# Nanobody variants against a peptidylprolyl isomerase

The target is a peptidylprolyl isomerase from Heterostelium pallidum.

Target sequence: MGVDKVVIKAGNGIKPPKGVTVTVHYIGKLKDGTIFDNSIKKGVPYTFKLGFGKVIKGWDQGVAEMSVGEKAELTITPDLGYGARGIPGVIPGNSVLIFEVELITFK

Starting nanobody, numbered sequentially along the chain: QVQLQESGGGLVQAGGSLRLSCATSTHLSSLYAVAWFRQAPGKEREFVAVLLVFVDNTDYANSVKNRFTISRDNAKNTVYLQMNSLKPEDTAVYYCAAVSGLFSFYEEKGYDNWGQGTQVTVSS

Structure prediction before any mutation:
């Protein structure tokens, strides 16, 4: 769909259903390699309710296809990311986003 | 769970100024964004301004650009909305909202934590 997933490290095969709270680590970057966010550097994993628009659309779609323990690279088209607006000063408008995401757990 | 409390609303004449405050229960550095939304009677809640804390940048709705300024005081865990050149059309309940991750910063549904709101009334 507008999100492409490449597995880096296989998970256990158990995928999070819609509505569960997932916990991830991630690194977000632009196509040129510029890192705009990094939860590992912050030392705090990120937690959100899956499938409810709490994150960009590419994450709701991409993380739903991951299993626990999986590390994957998600390439997200602008329409499933921050669109034409972007994030002023950080992410240009119409940017493709590349996330390295590790699904730690869900509950 | 971040608790938010707005203050500073009131009645002001057109052309006047008000400064709204949004006190947070956590350090601002732990948040990705703090935003102001407003809701006029009979209308949907609309985006006003956002402080993108994680990159220390700001953005505004077109209707308030150059009149409103969002800012912060880290020592007080407080975000401000300075509202200048107020118009009757700015009359609304103003809400602050916060989020601690990657979200749709310009949409109500992207925010997890909301204040109770503060009334701003601009008379002609």
């Amino acid at each position: 769909m507008g999100v492409d997933k490449v597995v880096i490290k296989a998970g256990n095969g158990i995928k999070p259903p819609k509505g569960v709270t997932v916990t991830v680590h991630y690194i977000g970057k632009l196509k040129d390699g510029t890192i705009f966010d990094n939860s590992i550097k912050k030392g705090v994993p990120y937690t959100f309710k899956l499938g409810f628009g709490k994150v960009i659309k590419g994450w709701d779609q991409g993380v739903a296809e991951m299993s626990v323990g999986e590390k994957a690279e998600l390439t997200i088209t602008p329409d499933l990311g921050y669109g034409a607006r972007g994030i002023p000063g950080v992410i240009p408008g119409n940017s493709v986003l590349i996330f390295e995401v590790e699904l730690i757990t869900f509950k | 769970q971040v608790q938010l409390q707005e203050s500073g609303g009131g009645l002001v004449q057109a052309g006047g100024s008000l400064r709204l405050s949004c006190a947070t229960s956590t350090h601002l550095s732990s948040l990705y964004a703090v935003a102001w939304f407003r809701q006029a009677p009979g209308k949907e809640r609309e985006f006003v301004a956002v402080l993108l804390v994680f990159v220390d940048n700001t953005d505004y709705a077109n209707s308030v650009k150059n009149r409103f300024t969002i800012s912060r005081d880290n020592a007080k865990n407080t975000v401000y909305l300075q509202m200048n050149s107020l118009k009757p059309e700015d009359t609304a309940v103003y809400y602050c909202a916060a989020v601690s991750g990657l979200f749709s910063f310009y949409e109500e549904k992207g925010y997890d934590n909301w204040g109770q709101g503060t009334q701003v009334t601009v008379s002609s």

Nothing here comes from measurement; every structure and every effect on binding is a prediction.

## The binding loops near target Tyr46, Arg85 and Ile87

The first step is G101I, at a CDR3 glycine that only grazes target Tyr46. The predicted consequence for complex formation is a loss. The variant has no reliable placement on the target, perhaps because a bulky, branched side chain does not fit here. The starting design remains the incumbent.

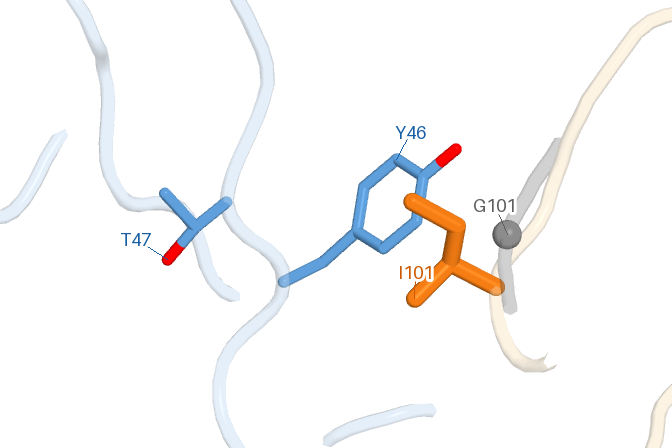
G101I beside target Tyr46 and Thr47, with the old side chain in gray, the new one in orange and target residues in blue. The close-ups each come from a single predicted structure, whose polar contacts are dashed; the text counts only contacts that most of the models share.

The next step is Y32W+F103L+S104Y. In CDR1, Tyr32 packs against and hydrogen-bonds to target Asp37 and Lys42; in CDR3, Phe103 rests on target Tyr46 and Val55, and Ser104 makes no lasting contact. According to the prediction, this variant binds worse than the incumbent. Its binding geometry is uncertain, and no single swap can be blamed.

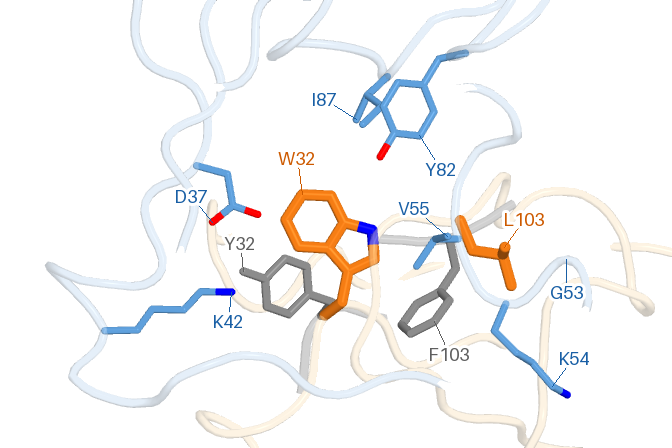
F103L and Y32W with target Asp37, Lys42, Val55 and Tyr82.

L52T replaces a CDR2 leucine that lies against target Ile87. For this variant, we expect weaker binding than the incumbent's. No dependable complex emerges, possibly because threonine is too short and polar to cover that hydrophobic side chain.

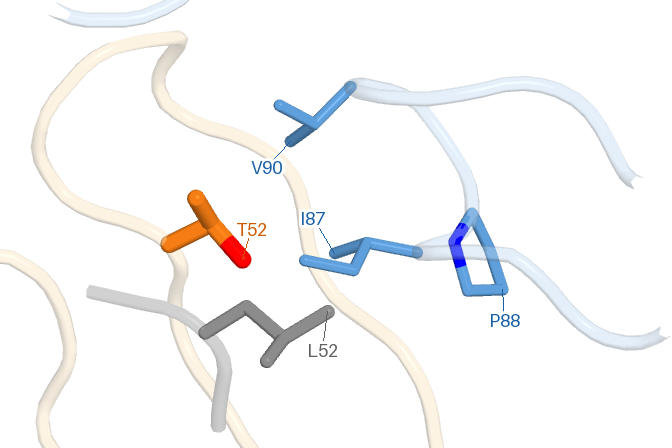
L52T near target Ile87, Pro88 and Val90.

Y106L replaces a CDR3 tyrosine that leans on target Arg85. Following this swap, the binder is predicted to bind more weakly. Its position on the target is unresolved. An aromatic ring can pair favorably with arginine, which may matter in the starting orientation.

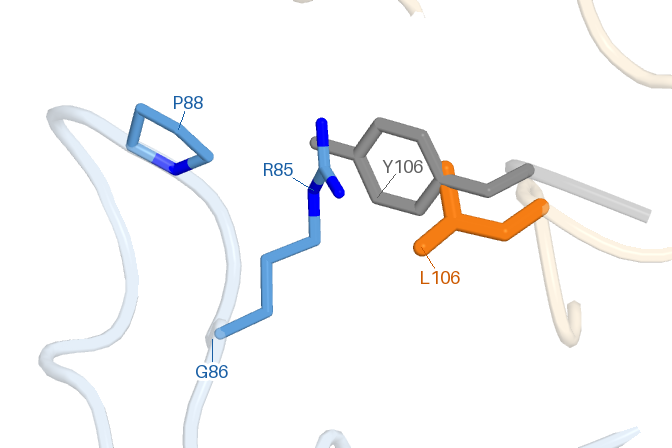
Y106L near target Arg85, Gly86 and Pro88.

L52Y+G101S+F103L alters the leucine on target Ile87, the glycine near target Tyr46 and the phenylalanine on target Tyr46 and Val55. Together these swaps make the binder a far better predicted partner, and the variant becomes the incumbent.

The nanobody shifts on the target. Its Leu103 now sits among target Tyr26, Tyr46, Val55, Ile56, Trp59 and Phe99, with a hydrogen bond between its backbone and that of Ile56. Ser101 hydrogen-bonds to target Tyr26 and Asp37 and packs against Tyr46, while Tyr52 covers target Ile87 and Val90. Binder Tyr32 trades its hydrogen bonds to target Asp37 and Lys42 for one to the Phe36 backbone. Binder Phe54 reaches target Ile35, and binder Asn57 loses its bond to the target Pro88 backbone.

Burying leucine in an aromatic pocket is a plausible source of the gain. However, F103L also appears in the earlier, weaker combination, so the credit belongs to the set.

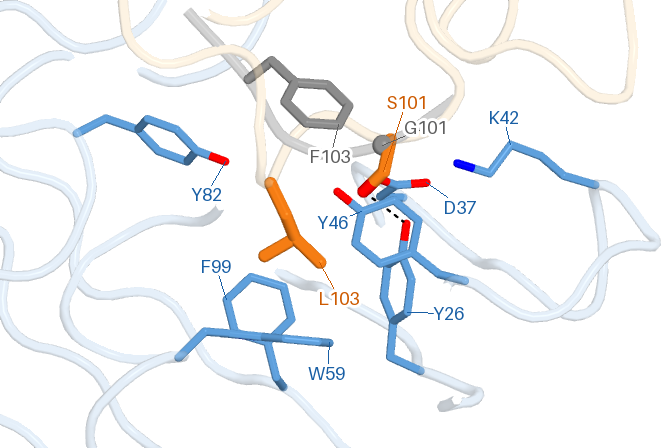
F103L and G101S among target Tyr26, Asp37, Tyr46, Trp59 and Phe99, with the old binder laid onto the new pose.

## CDR3 between target Phe36 and Tyr82

In D59S+L102Q+F105N, binder Asp59 of CDR2 starts out barely reaching target Pro88. In CDR3, Phe105 rests on target Ile87, and Leu102 fits against target Phe36, Tyr82, Ile87 and Ile91, its backbone hydrogen-bonded to Asp37 and Tyr82. The prediction flags a large affinity loss, and yields no trustworthy complex. Placing polar amides against a hydrophobic surface is a likely cause, though the swaps are not separated.

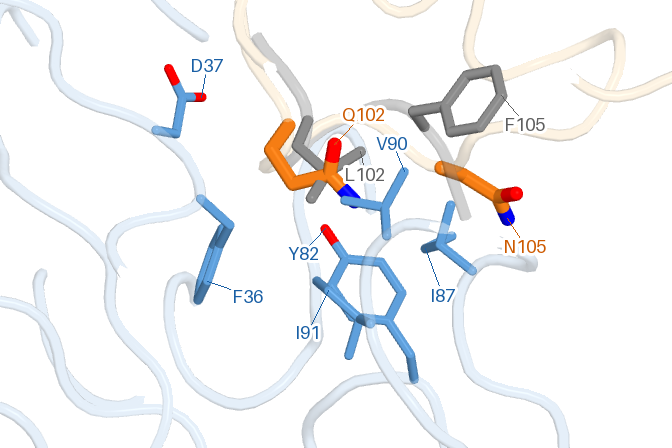
L102Q and F105N near target Phe36, Tyr82, Ile87 and Ile91.

L102V changes the same leucine alone. The computed effect on complex formation is a gain, and the swap is carried forward. Val102 keeps the backbone hydrogen bonds and packs against target Phe36, Asp37 and Tyr82, giving up Ile87 and Ile91. Binder Ser104 gains a hydrogen bond to target Tyr46, while binder Tyr32 and Tyr106 lose packing on target Phe36 and Tyr82, respectively. A smaller hydrophobic side chain may let the loop seat more comfortably.

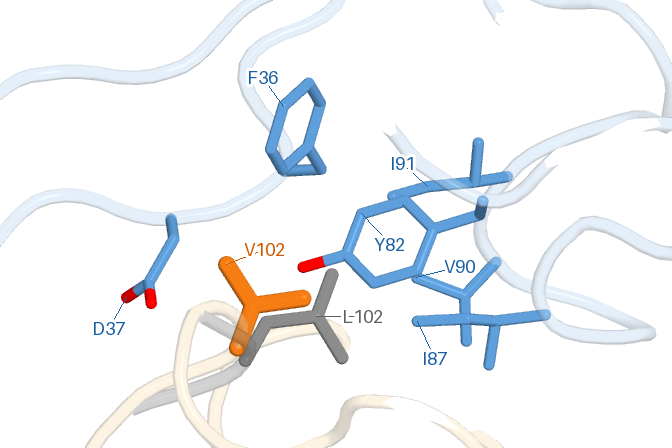
L102V with target Phe36, Asp37, Tyr82, Ile87 and Ile91.

V102F puts a ring in place of that valine, between target Phe36, Asp37 and Tyr82. According to the prediction, the variant binds far worse than the incumbent. It cannot be placed with confidence. Taken with the preference for valine over leucine, this suggests a site with little spare room.

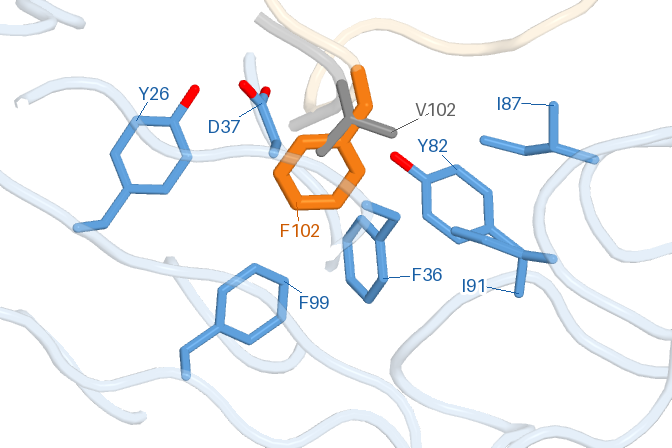
V102F among target Tyr26, Phe36, Asp37, Tyr82 and Phe99.

## Flanking contacts at target Lys42, Tyr82 and the Ile87 loop

S30Y+N57D+S100G spans all three binding loops. Binder Ser30 brushes target Lys42 and Val44, Asn57 hydrogen-bonds to the target Gly89 backbone, and the Ser100 backbone bonds to target Lys42. We expect this variant to bind much more weakly than the incumbent. Tyr30 packs against target Val44 and Gly100 keeps the backbone bond, but Asp57 loses the bond to Gly89. Aspartate lacks asparagine's hydrogen-bond donor and glycine may loosen CDR3; either could contribute.

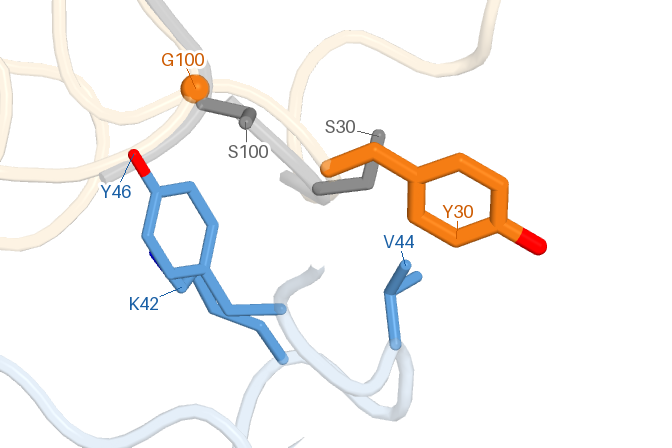
S100G and S30Y near target Lys42, Val44 and Tyr46.

F105L replaces the CDR3 phenylalanine lying on target Ile87. Following this swap, the binder is predicted to bind more strongly, and it becomes the incumbent. Leu105 only skims target Tyr82 and Ile87. Binder Tyr32 regains packing on target Phe36, but Val102 loses packing on target Tyr82, and Ser104 loses its bond to target Tyr46. These contacts do not explain the gain.

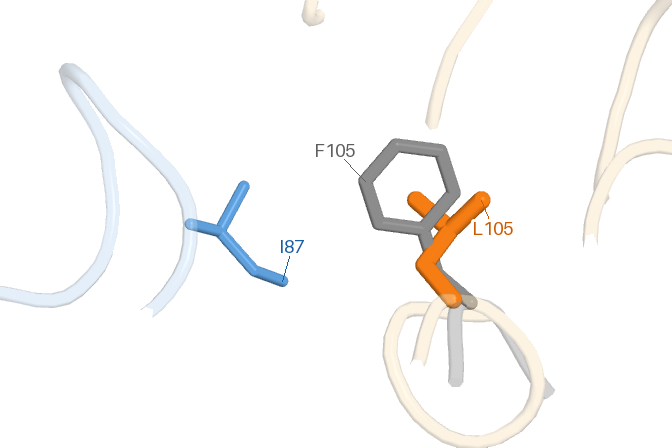
F105L beside target Ile87.

F54Q+N57F+S101G comes next. Binder Phe54 in CDR2 lies across target Ile35, Phe36, Asp37, Asn38, Lys41 and Lys42. Asn57 bonds to the target Gly89 backbone, and Ser101 bonds to target Tyr26 and rests on Tyr46. In the model, the combination makes binding far worse and leaves the binder's orientation unsettled. It removes a broad aromatic contact along with hydrogen-bonding side chains, and their separate costs are unknown.

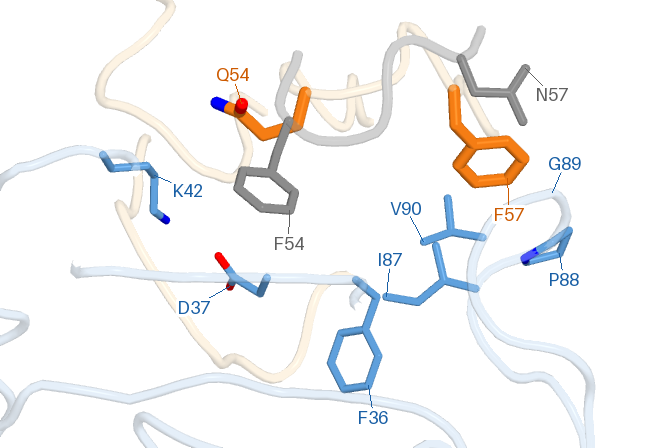
F54Q and N57F with target Phe36, Asp37, Lys42, Pro88 and Gly89.

Y106P replaces a tyrosine that, in the present orientation, hydrogen-bonds to the target Gly53 backbone and contacts target Val55, Ile56 and Tyr82. The prediction flags an affinity gain, and the swap is kept. Pro106 touches only target Tyr82, so added contact is not the explanation. Proline may instead hold CDR3 in a suitable shape. The weaker Y106L variant offers no such constraint, and belongs to the starting orientation.

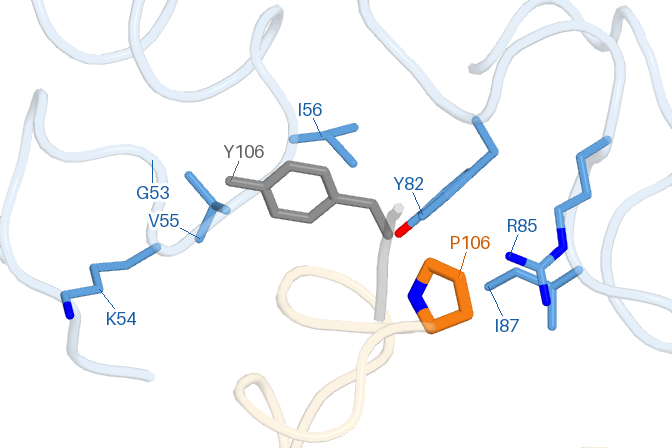
Y106P near target Gly53, Val55, Ile56 and Tyr82.

## CDR2 aromatics and the sides of CDR3

Y52F removes the hydroxyl from the binder ring covering target Ile87 and Val90. The predicted consequence for complex formation is essentially no difference, and the incumbent keeps Tyr52. Phe52 makes the same contacts. Given the earlier result with threonine, hydrophobic coverage seems to matter here, while the hydroxyl appears dispensable.

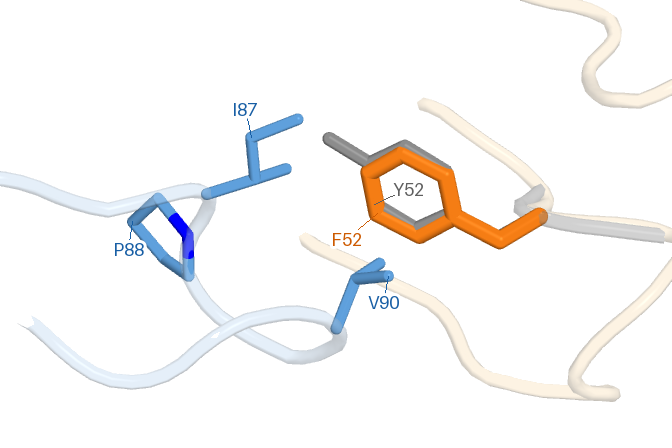
Y52F against target Ile87, Pro88 and Val90.

S100T adds a methyl group to the CDR3 serine whose backbone bonds to target Lys42. According to the prediction, the variant binds about as well as the incumbent, and Ser100 stays. Thr100 keeps the bond, as glycine does, consistent with a contact that needs no particular side chain.

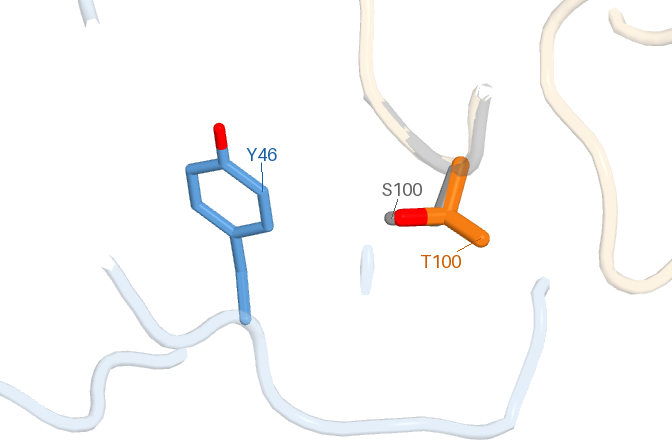
S100T near target Tyr46.

F54V replaces the binder ring spanning target Ile35 through Asn38, Lys41 and Lys42. For this variant, we expect weaker binding than the incumbent's. Val54 reaches only target Lys42. A broad, flat side chain probably suits this patch, which also fits the loss in the combination containing F54Q.

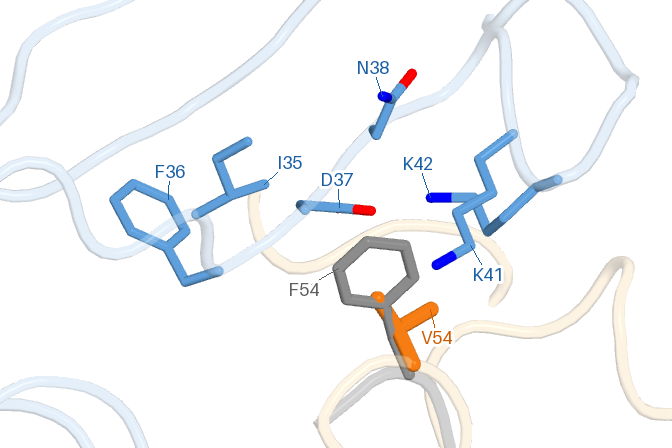
F54V with target Ile35, Phe36, Asp37, Asn38, Lys41 and Lys42.

L105F restores phenylalanine where binder Leu105 lightly touches target Tyr82 and Ile87. Following this reversal, the binder is predicted to bind more weakly. Phe105 packs against target Ile87 again, yet leucine is preferred both with and without Pro106. The contacts give no clear reason.

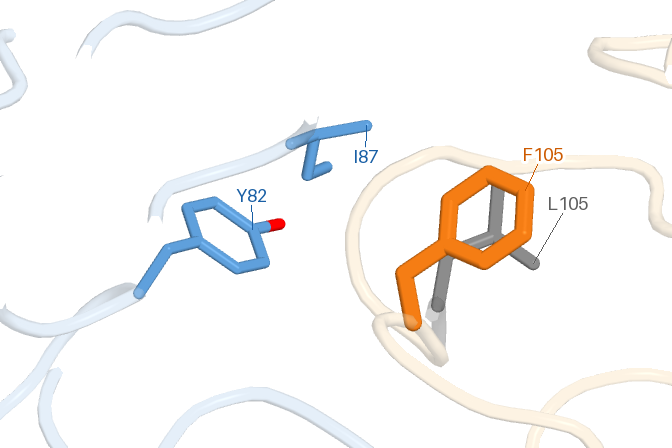
L105F beside target Tyr82 and Ile87.

S29A+S100T+L105I changes binder Ser29, a CDR1 residue at the fringe of target Lys42; Ser100, with its backbone bond to Lys42; and Leu105, beside target Tyr82 and Ile87. These swaps make the predicted binding worse, and the incumbent stands. Ala29 and Thr100 preserve the old contacts, while Ile105 grazes only target Tyr82. Since S100T alone is neutral, the other swaps are likelier causes, but neither is isolated.

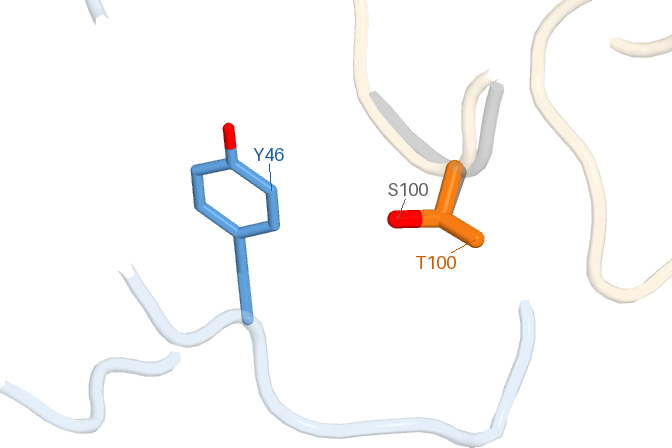
S100T near target Tyr46, in the S29A+S100T+L105I variant.

## What the target wants from a binder

The best design overall carries L52Y+G101S+L102V+F103L+F105L+Y106P. It is predicted to bind far better than the starting nanobody, with a confidently modelled interface.

Final sequence: QVQLQESGGGLVQAGGSLRLSCATSTHLSSLYAVAWFRQAPGKEREFVAVLYVFVDNTDYANSVKNRFTISRDNAKNTVYLQMNSLKPEDTAVYYCAAVSSVLSLPEEKGYDNWGQGTQVTVSS

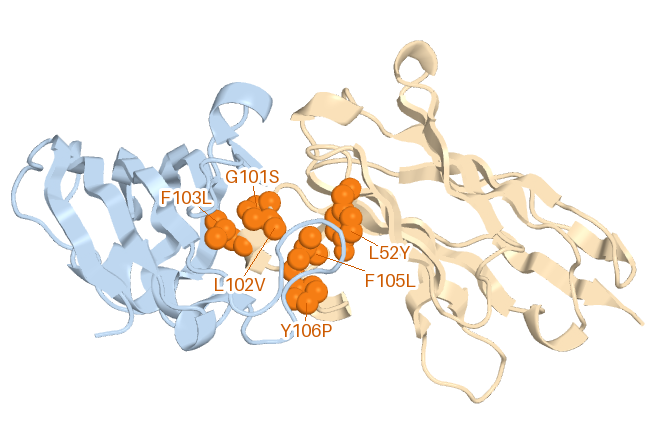
The whole final complex, with the target in pale blue, the binder in pale orange and the side chains that differ from the start as orange spheres.

The predictions favor a CDR3 that places compact side chains in and around the pocket formed by target Tyr26, Tyr46, Val55, Ile56, Trp59 and Phe99. Binder Leu103 fills this pocket, and the small, polar Ser101 bonds to target Tyr26, although their benefit is seen only in combination with L52Y. Position 102 favors valine, with backbone bonds to target Asp37 and Tyr82. Further along the loop, leucine at 105 and proline at 106 are preferred despite their sparse contacts.

Around the pocket, the predictions favor aromatic coverage from CDR2: tyrosine or phenylalanine at binder position 52 over target Ile87 and Val90, and phenylalanine at 54 across target Ile35 to Asn38, Lys41 and Lys42. Binder Val55 adds packing on target Phe36 and Val90. Binder Tyr32 and Asn57 bond to the target backbone at Phe36 and Gly89, and serine or threonine serves at 100, whose backbone bonds to target Lys42.

The predictions disfavor isoleucine at binder position 101, phenylalanine at 102 or 105, threonine at 52 and valine at 54. Polar amides at 54, 102 and 105 are also suspect, though they appear only in combinations. Within CDR3, they reward fit over side-chain size or extent of contact.